# A minibinder for a Rieske domain-containing protein from Thermoplasmatales

Target sequence: MTWRKILGIKALENSGNHVSINLGDGKVVFITKQNGKLYGINGICSHLKCILGNVSEDGKHVICPCHNAKFELDTGKMVEPPFIAPQTPMEKYTLETYNLREEGNFIEIEE

Starting binder: GPGERYELWVWLPKLGESKLIKTFNSFDELDDFMDDYFGRIKSDEDIYRRLRELNAKFQYNRLN

Structure prediction before any mutation:
Amino acid sequence: MTWRKILGIKALENSGNHVSINLGDGKVVFITKQNGKLYGINGICSHLKCILGNVSEDGKHVICPCHNAKFELDTGKMVEPPFIAPQTPMEKYTLETYNLREEGNFIEIEE
Amino acid sequence: GPGERYELWVWLPKLGESKLIKTFNSFDELDDFMDDYFGRIKSDEDIYRRLRELNAKFQYNRLN
Repeated sequence: MTWRKILGIKALENSGNHVSINLGDGKVVFITKQNGKLYGINGICSHLKCILGNVSEDGKHVICPCHNAKFELDTGKMVEPPFIAPQTPMEKYTLETYNLREEGNFIEIEE
Repeated sequence: GPGERYELWVWLPKLGESKLIKTFNSFDELDDFMDDYFGRIKSDEDIYRRLRELNAKFQYNRLN
């Protein structure tokens, strides 16, 4: 198991606590820090591949800016469907989550 | 590693536009730039407000 530097802690804070990272293999990771907790979630909405996302006021969900599908940051589960009806059951839209840690002045992702 | 390049982009969903901010030849250059760039945005109330109104989303891409 390896940990990879992906974002400076100051950069995340100054960005408004969310930045997306394209890892170069087709994976995009949406990173946010909410209520002292780091979240890493697949940053490509499973509905129509928009780049995620807006964090809900409660700090526990991410909302797709294209069609408002809503996902839990903890689990990646879709909890509100897009306003254009999804073509499969909501449980099939679950987004992968990633393990993140703070190490020194950086945020790292477990690969 | 050799040949690694990075692009910093902003996506403006309200305008349906994406804009390349800058490219870099290393992660360290990207990281230094982001730290300074976002710090300047956070300290400029007019720019910060406009980016929030446009729902700006920042993303960097590692190429290769």

## The site

The binder's third strand paired with the target strand carrying Ser20 and Asn22 through backbone hydrogen bonds. Its first helix lay along target residues between Lys5 and Ser15 and reached target Phe106, while its first strand met the target loop residues Ile51 and Pro65.

All structures and outcomes here were computed, and none was confirmed by experiment. Each trial was made from and compared with the reference, the best design up to that point.

## The first helix and the paired strand

Trial 1 made Asp35Val in the binder's first helix, where the aspartate had rested against target Lys10. The calculation disfavored it. The variant had no reliable placement on the target, so the effect of removing a charge beside the lysine could not be separated from that of changing the side chain's shape.

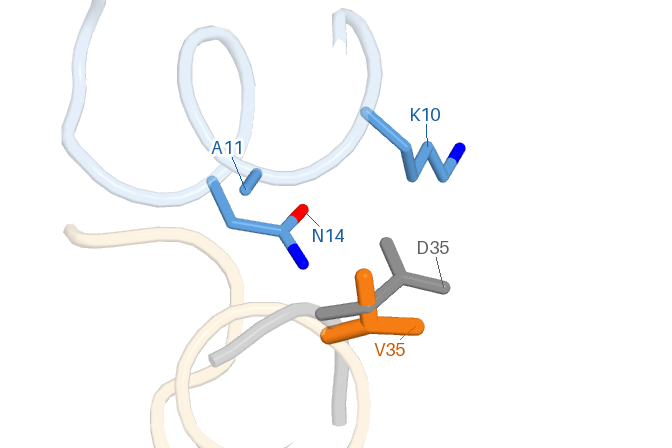
Asp35Val, with the old side chain in gray, the new one in orange, and target Lys10, Ala11 and Asn14 in blue. Dashes in these pictures mark polar contacts in a single prediction; a bond that most other predictions lack is treated as absent in the text.

Trial 2, Asp31Lys, reversed the charge of a helix residue that had hydrogen-bonded to the backbone of target Gly8 and touched target Phe106. It ranked lower. No dependable complex emerged, but lysine cannot accept a side-chain hydrogen bond as aspartate does, which may have mattered.

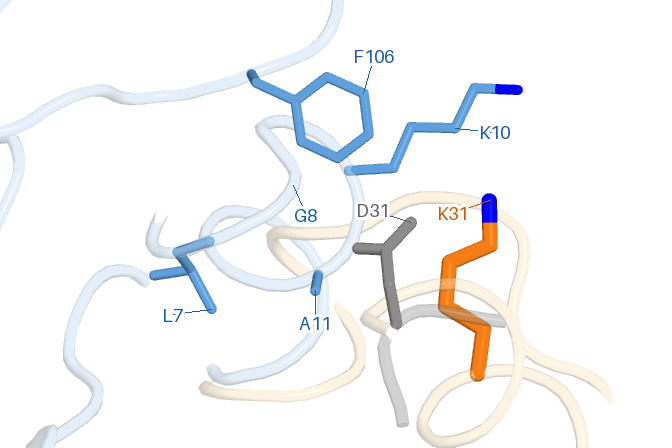
Asp31Lys overlaid on the reference pose, near target Gly8, Lys10 and Phe106.

Trial 3 combined Phe38Asn/Tyr60Met. On the helix, Phe38 had touched target Ala11, Asn14 and Ser15. On the paired strand, Tyr60 had contacted target Ile6 and Ile21 and hydrogen-bonded to the Ile6 backbone. The pair was predicted to weaken binding. The binding mode was uncertain, and the loss of either aromatic ring could have contributed.

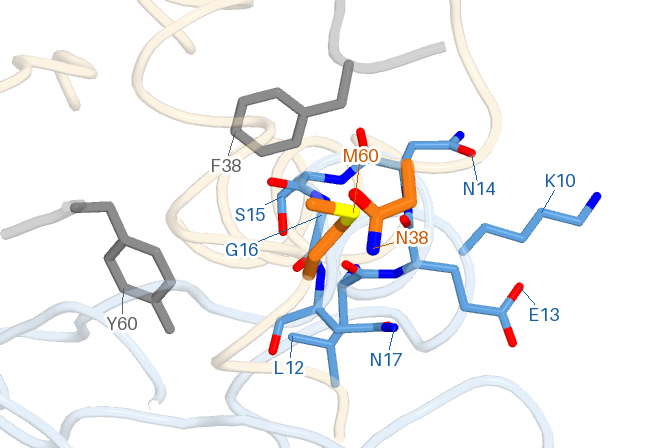
Phe38Asn/Tyr60Met overlaid on the reference pose, with target Lys10, Asn14 and Ser15.

## The first strand and the target loops

In trial 4, Trp11Phe shrank the binder ring that had leaned on target Ile51 and Pro65. The variant ranked lower. It could not be positioned with confidence, leaving no contacts to explain the result.

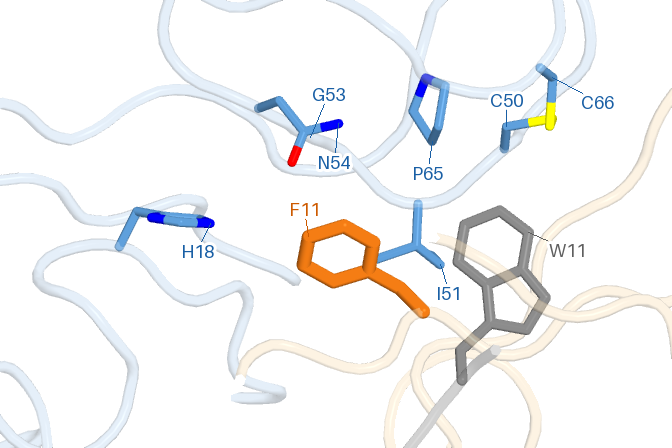
Trp11Phe beside target Ile51, Gly53 and Pro65.

## The third strand and the helix face

Trial 5 introduced Lys42Ser/Arg62Tyr. Binder Lys42 had reached from the helix to target Asn14. Binder Arg62, on the third strand, had sat against the like-charged target Arg4 and hydrogen-bonded to the target backbone at Asn22 and Leu23. The combination was predicted to diminish binding. Its geometry was unresolved, and any relief of charge repulsion was apparently outweighed by costs at one or both positions.

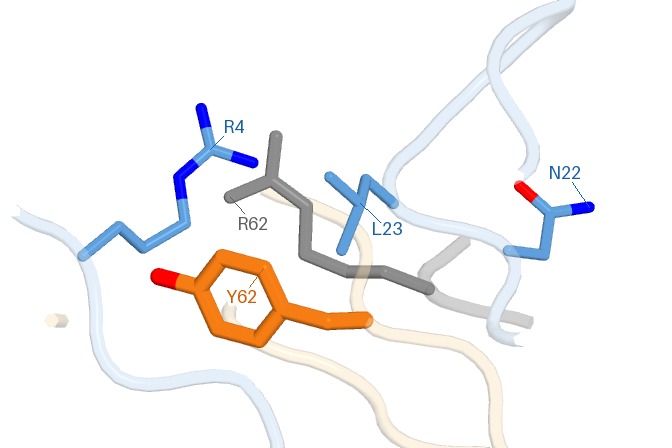
Arg62Tyr with target Arg4, Asn22 and Leu23.

Trial 6, Lys57Val/Arg62Gly, replaced the same arginine and a third-strand lysine that had touched target Gly53 and hydrogen-bonded to target Asn54. It was disfavored by the calculation. Without a trustworthy pose, a lost lysine hydrogen bond and a strand loosened by glycine were both only possibilities.

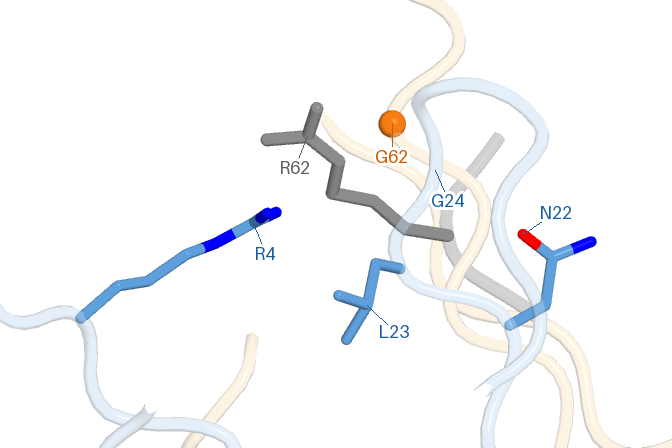
Arg62Gly near target Arg4, Asn22, Leu23 and Gly24.

Trial 7 made Ala56Gly/Gln59Ile. The loop alanine had only grazed target His18, and the strand glutamine had lain against target Ser20. This design ranked lower. Its placement was uncertain. Isoleucine generally suits strands, but it may have fitted poorly beside the serine, or glycine may have made the loop too flexible.

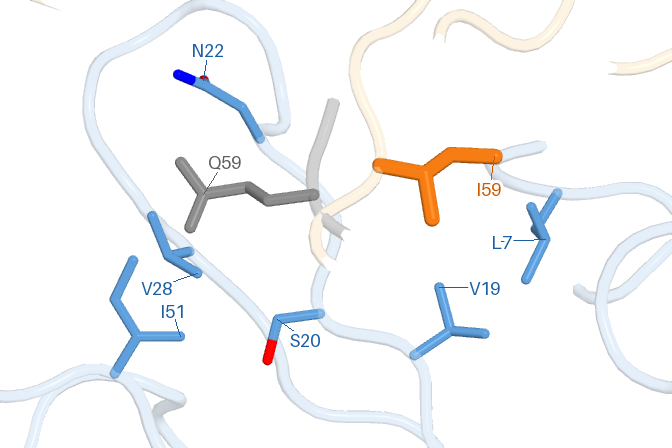
Gln59Ile among target Ser20, Asn22, Val28 and Ile51.

Trial 8, Phe38Leu/Arg62Pro, changed the ring facing the target helix and the arginine paired with target Asn22. Weaker binding was predicted, with no well-defined complex. Proline lacks the amide hydrogen used in strand pairing, and leucine offers less surface than phenylalanine, so either could have been responsible.

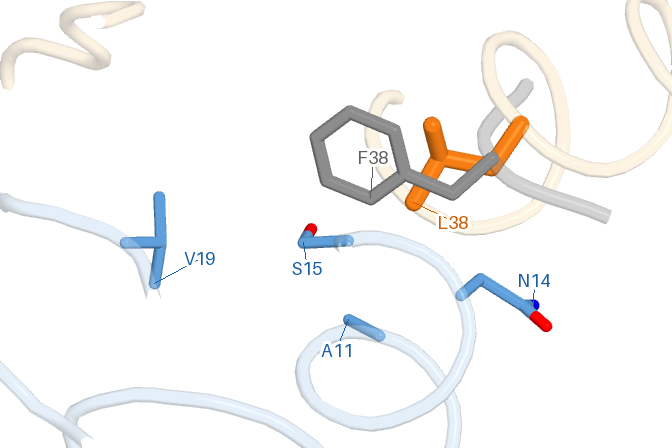
Phe38Leu facing target Ala11, Asn14 and Ser15.

Trial 9 shortened the binder aspartate beside target Lys10 with Asp35Ala. The calculation disfavored the change and gave no firm pose. Since alanine suits helices, poor helix formation seemed an unlikely cause, but what the position needed remained unclear.

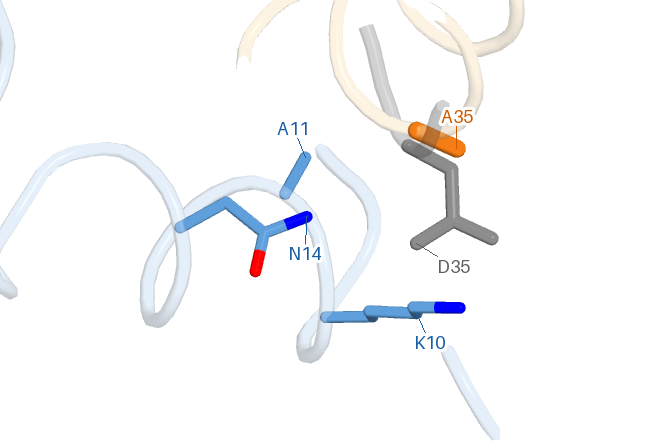
Asp35Ala next to target Lys10, Ala11 and Asn14.

In trial 10, Phe38Gln/Lys57Ala replaced the ring against target Ala11, Asn14 and Ser15 and the lysine bonded to target Asn54. The variant ranked lower. Its contacts could not be assigned, and the cost may have come from lost nonpolar packing, the lost hydrogen bond, or both.

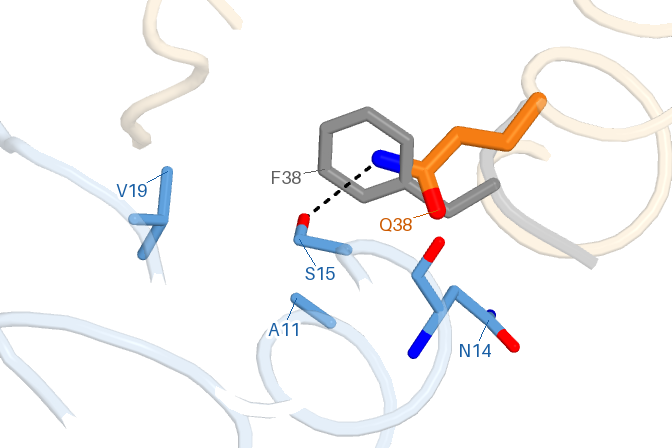
Phe38Gln with target Ala11, Asn14, Ser15 and Val19.

## The target loops and helix

Trial 11, Asn55Val, altered a binder loop residue that had hydrogen-bonded to target Asn54. It was predicted to weaken binding. Although the modelled complex was unreliable, valine's inability to form that side-chain bond offered a plausible reason.

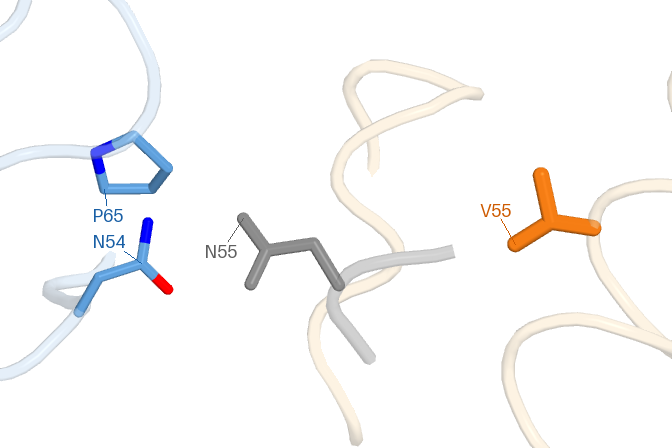
Asn55Val overlaid on the reference pose, near target Asn54 and Pro65.

Trial 12 made Phe38Glu alone, at the ring covering target Ala11, Asn14 and Ser15. The calculation disfavored it, and no convincing arrangement was found. A carboxylate probably substituted poorly for a broad nonpolar face, a reading consistent with the paired mutations that had also removed this ring.

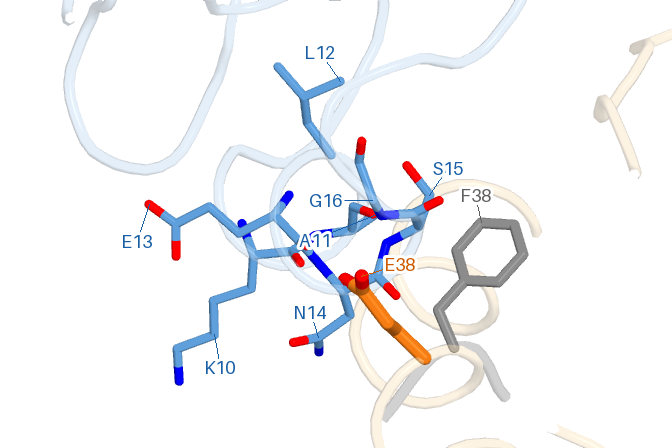
Phe38Glu overlaid on the reference pose, along target Ala11, Asn14 and Ser15.

Trial 13, Trp11Ile, put a branched aliphatic side chain where tryptophan had met target Ile51 and Pro65. It was predicted to boost binding greatly and became the reference. Ile11 kept the contact with Ile51 but not with Pro65. Elsewhere, binder Lys57 gained a hydrogen bond to target His18, and binder Asn61 lost one to target Asn22. Smaller size alone was an unlikely explanation, because phenylalanine had ranked lower. Isoleucine's preference for strands, or its fit against Ile51, may have seated the binder better.

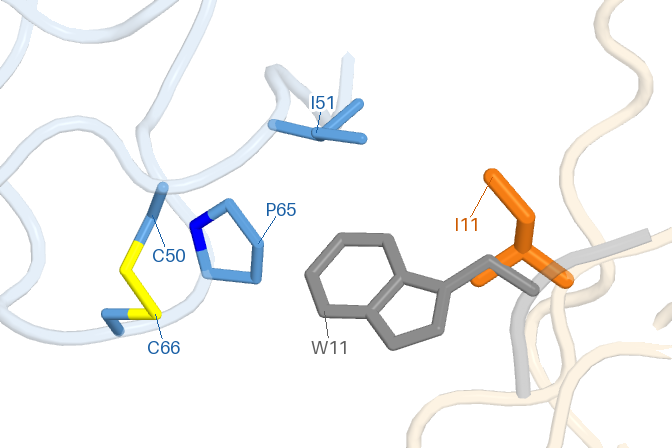
Trp11Ile beside target Cys50, Ile51, Pro65 and Cys66.

## The strand pairing and its flanks

Trial 14 added Phe58Ser/Gln59Met to the reference carrying Ile11. Binder Phe58 had paired through its backbone with target Ser20, which Gln59 also touched. The variant ranked far lower and had no credible pose. Serine can make the same backbone bonds, so the cause may have been lost support for the strand from the phenyl ring, though methionine could also have contributed.

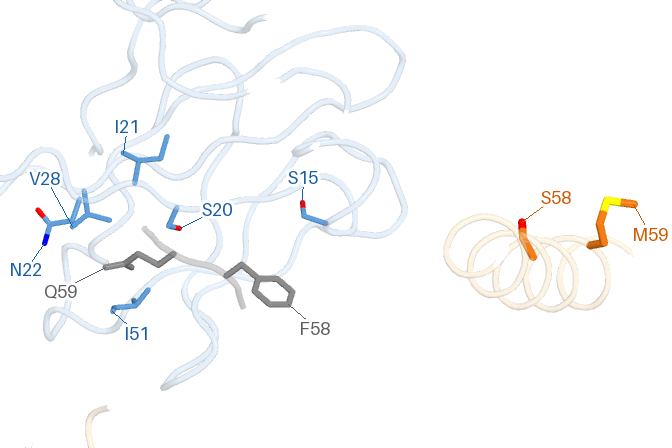
Phe58Ser/Gln59Met overlaid on the reference pose, with target Ser20, Ile21 and Asn22.

Trial 15 made Asp35Val/Asp46Lys. In this reference, binder Asp35 had only brushed target Lys10 and Ala11, and Asp46, in the binder's second helix, had no consistent target contact. The pair was predicted to strengthen binding, and both mutations joined Ile11 in the reference.

Val35 nestled against target Lys10 and Ala11 and made a backbone hydrogen bond to target Asn14, while Lys46 found no steady partner. Binder Phe27 gained contact with target Leu7, binder Met34 shifted from target Leu7 to Ala11, and binder Lys57 settled against target Gly53. Binder Asp31 and Phe38 lost their contacts with target Phe106 and Ala11, respectively. Closer nonpolar packing may have helped, but Asp35Val alone had been disfavored in the starting design. Its effect may therefore have depended on Ile11 or Lys46, or the gain may have come from Lys46 itself.

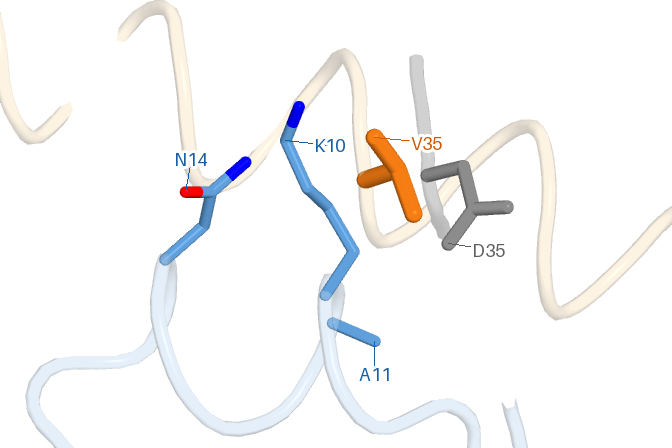
Asp35Val with target Lys10, Ala11 and Asn14.

Trial 16, Lys57Tyr, replaced the lysine that had touched target Gly53 and hydrogen-bonded to target Asn54. Predicted binding was essentially unchanged, and the reference kept lysine. Tyr57 spread across target Ser20, Ile51 and Gly53 without the Asn54 bond. Binder Ile11 lost contact with target Ile51, and the bond from binder Asn55 to target Asn54 gave way to a backbone one. The gains and losses plausibly cancelled.

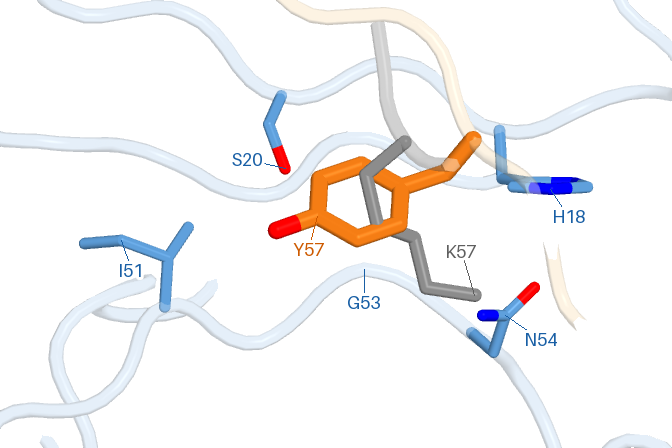
Lys57Tyr among target Ser20, Ile51, Gly53 and Asn54.

## The whole interface

The best design carried Trp11Ile/Asp35Val/Asp46Lys. It ranked far higher than the start and had a confidently predicted interface.

Final binder: GPGERYELWVILPKLGESKLIKTFNSFDELDDFMVDYFGRIKSDEKIYRRLRELNAKFQYNRLN

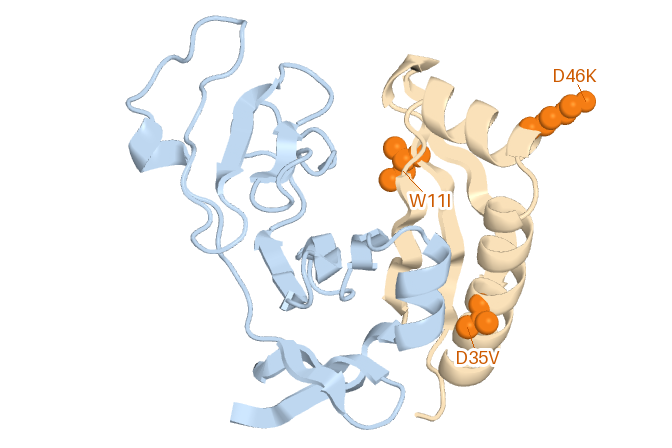
The final complex, with the target in pale blue, the binder in pale orange and the side chains that differ from the start as orange spheres.

The predictions favored a binder strand paired with target Ser20 and Asn22 through positions 58, 60 and 62, with Tyr60 reaching target Ile6 and Ile21. The clearest side-chain preference was for isoleucine over tryptophan or phenylalanine at binder position 11, facing target Ile51. On the binder helix, the favored face was nonpolar: Phe27, Met34, Val35 and the aromatic Phe38. Val35 was favored only alongside Ile11 and Lys46, and positions 27 and 34 were never varied. Near target Asn54, the calculation preferred a hydrogen-bonding asparagine to valine at binder position 55, while position 57 accepted lysine or tyrosine.

The predictions argued against lysine at binder position 31, glutamate at 38 and, strongly, Phe58Ser/Gln59Met. They also disfavored every variant that replaced binder Tyr60 or Arg62 or put glycine or proline in or beside the paired strand, although those mutations were tested only in pairs.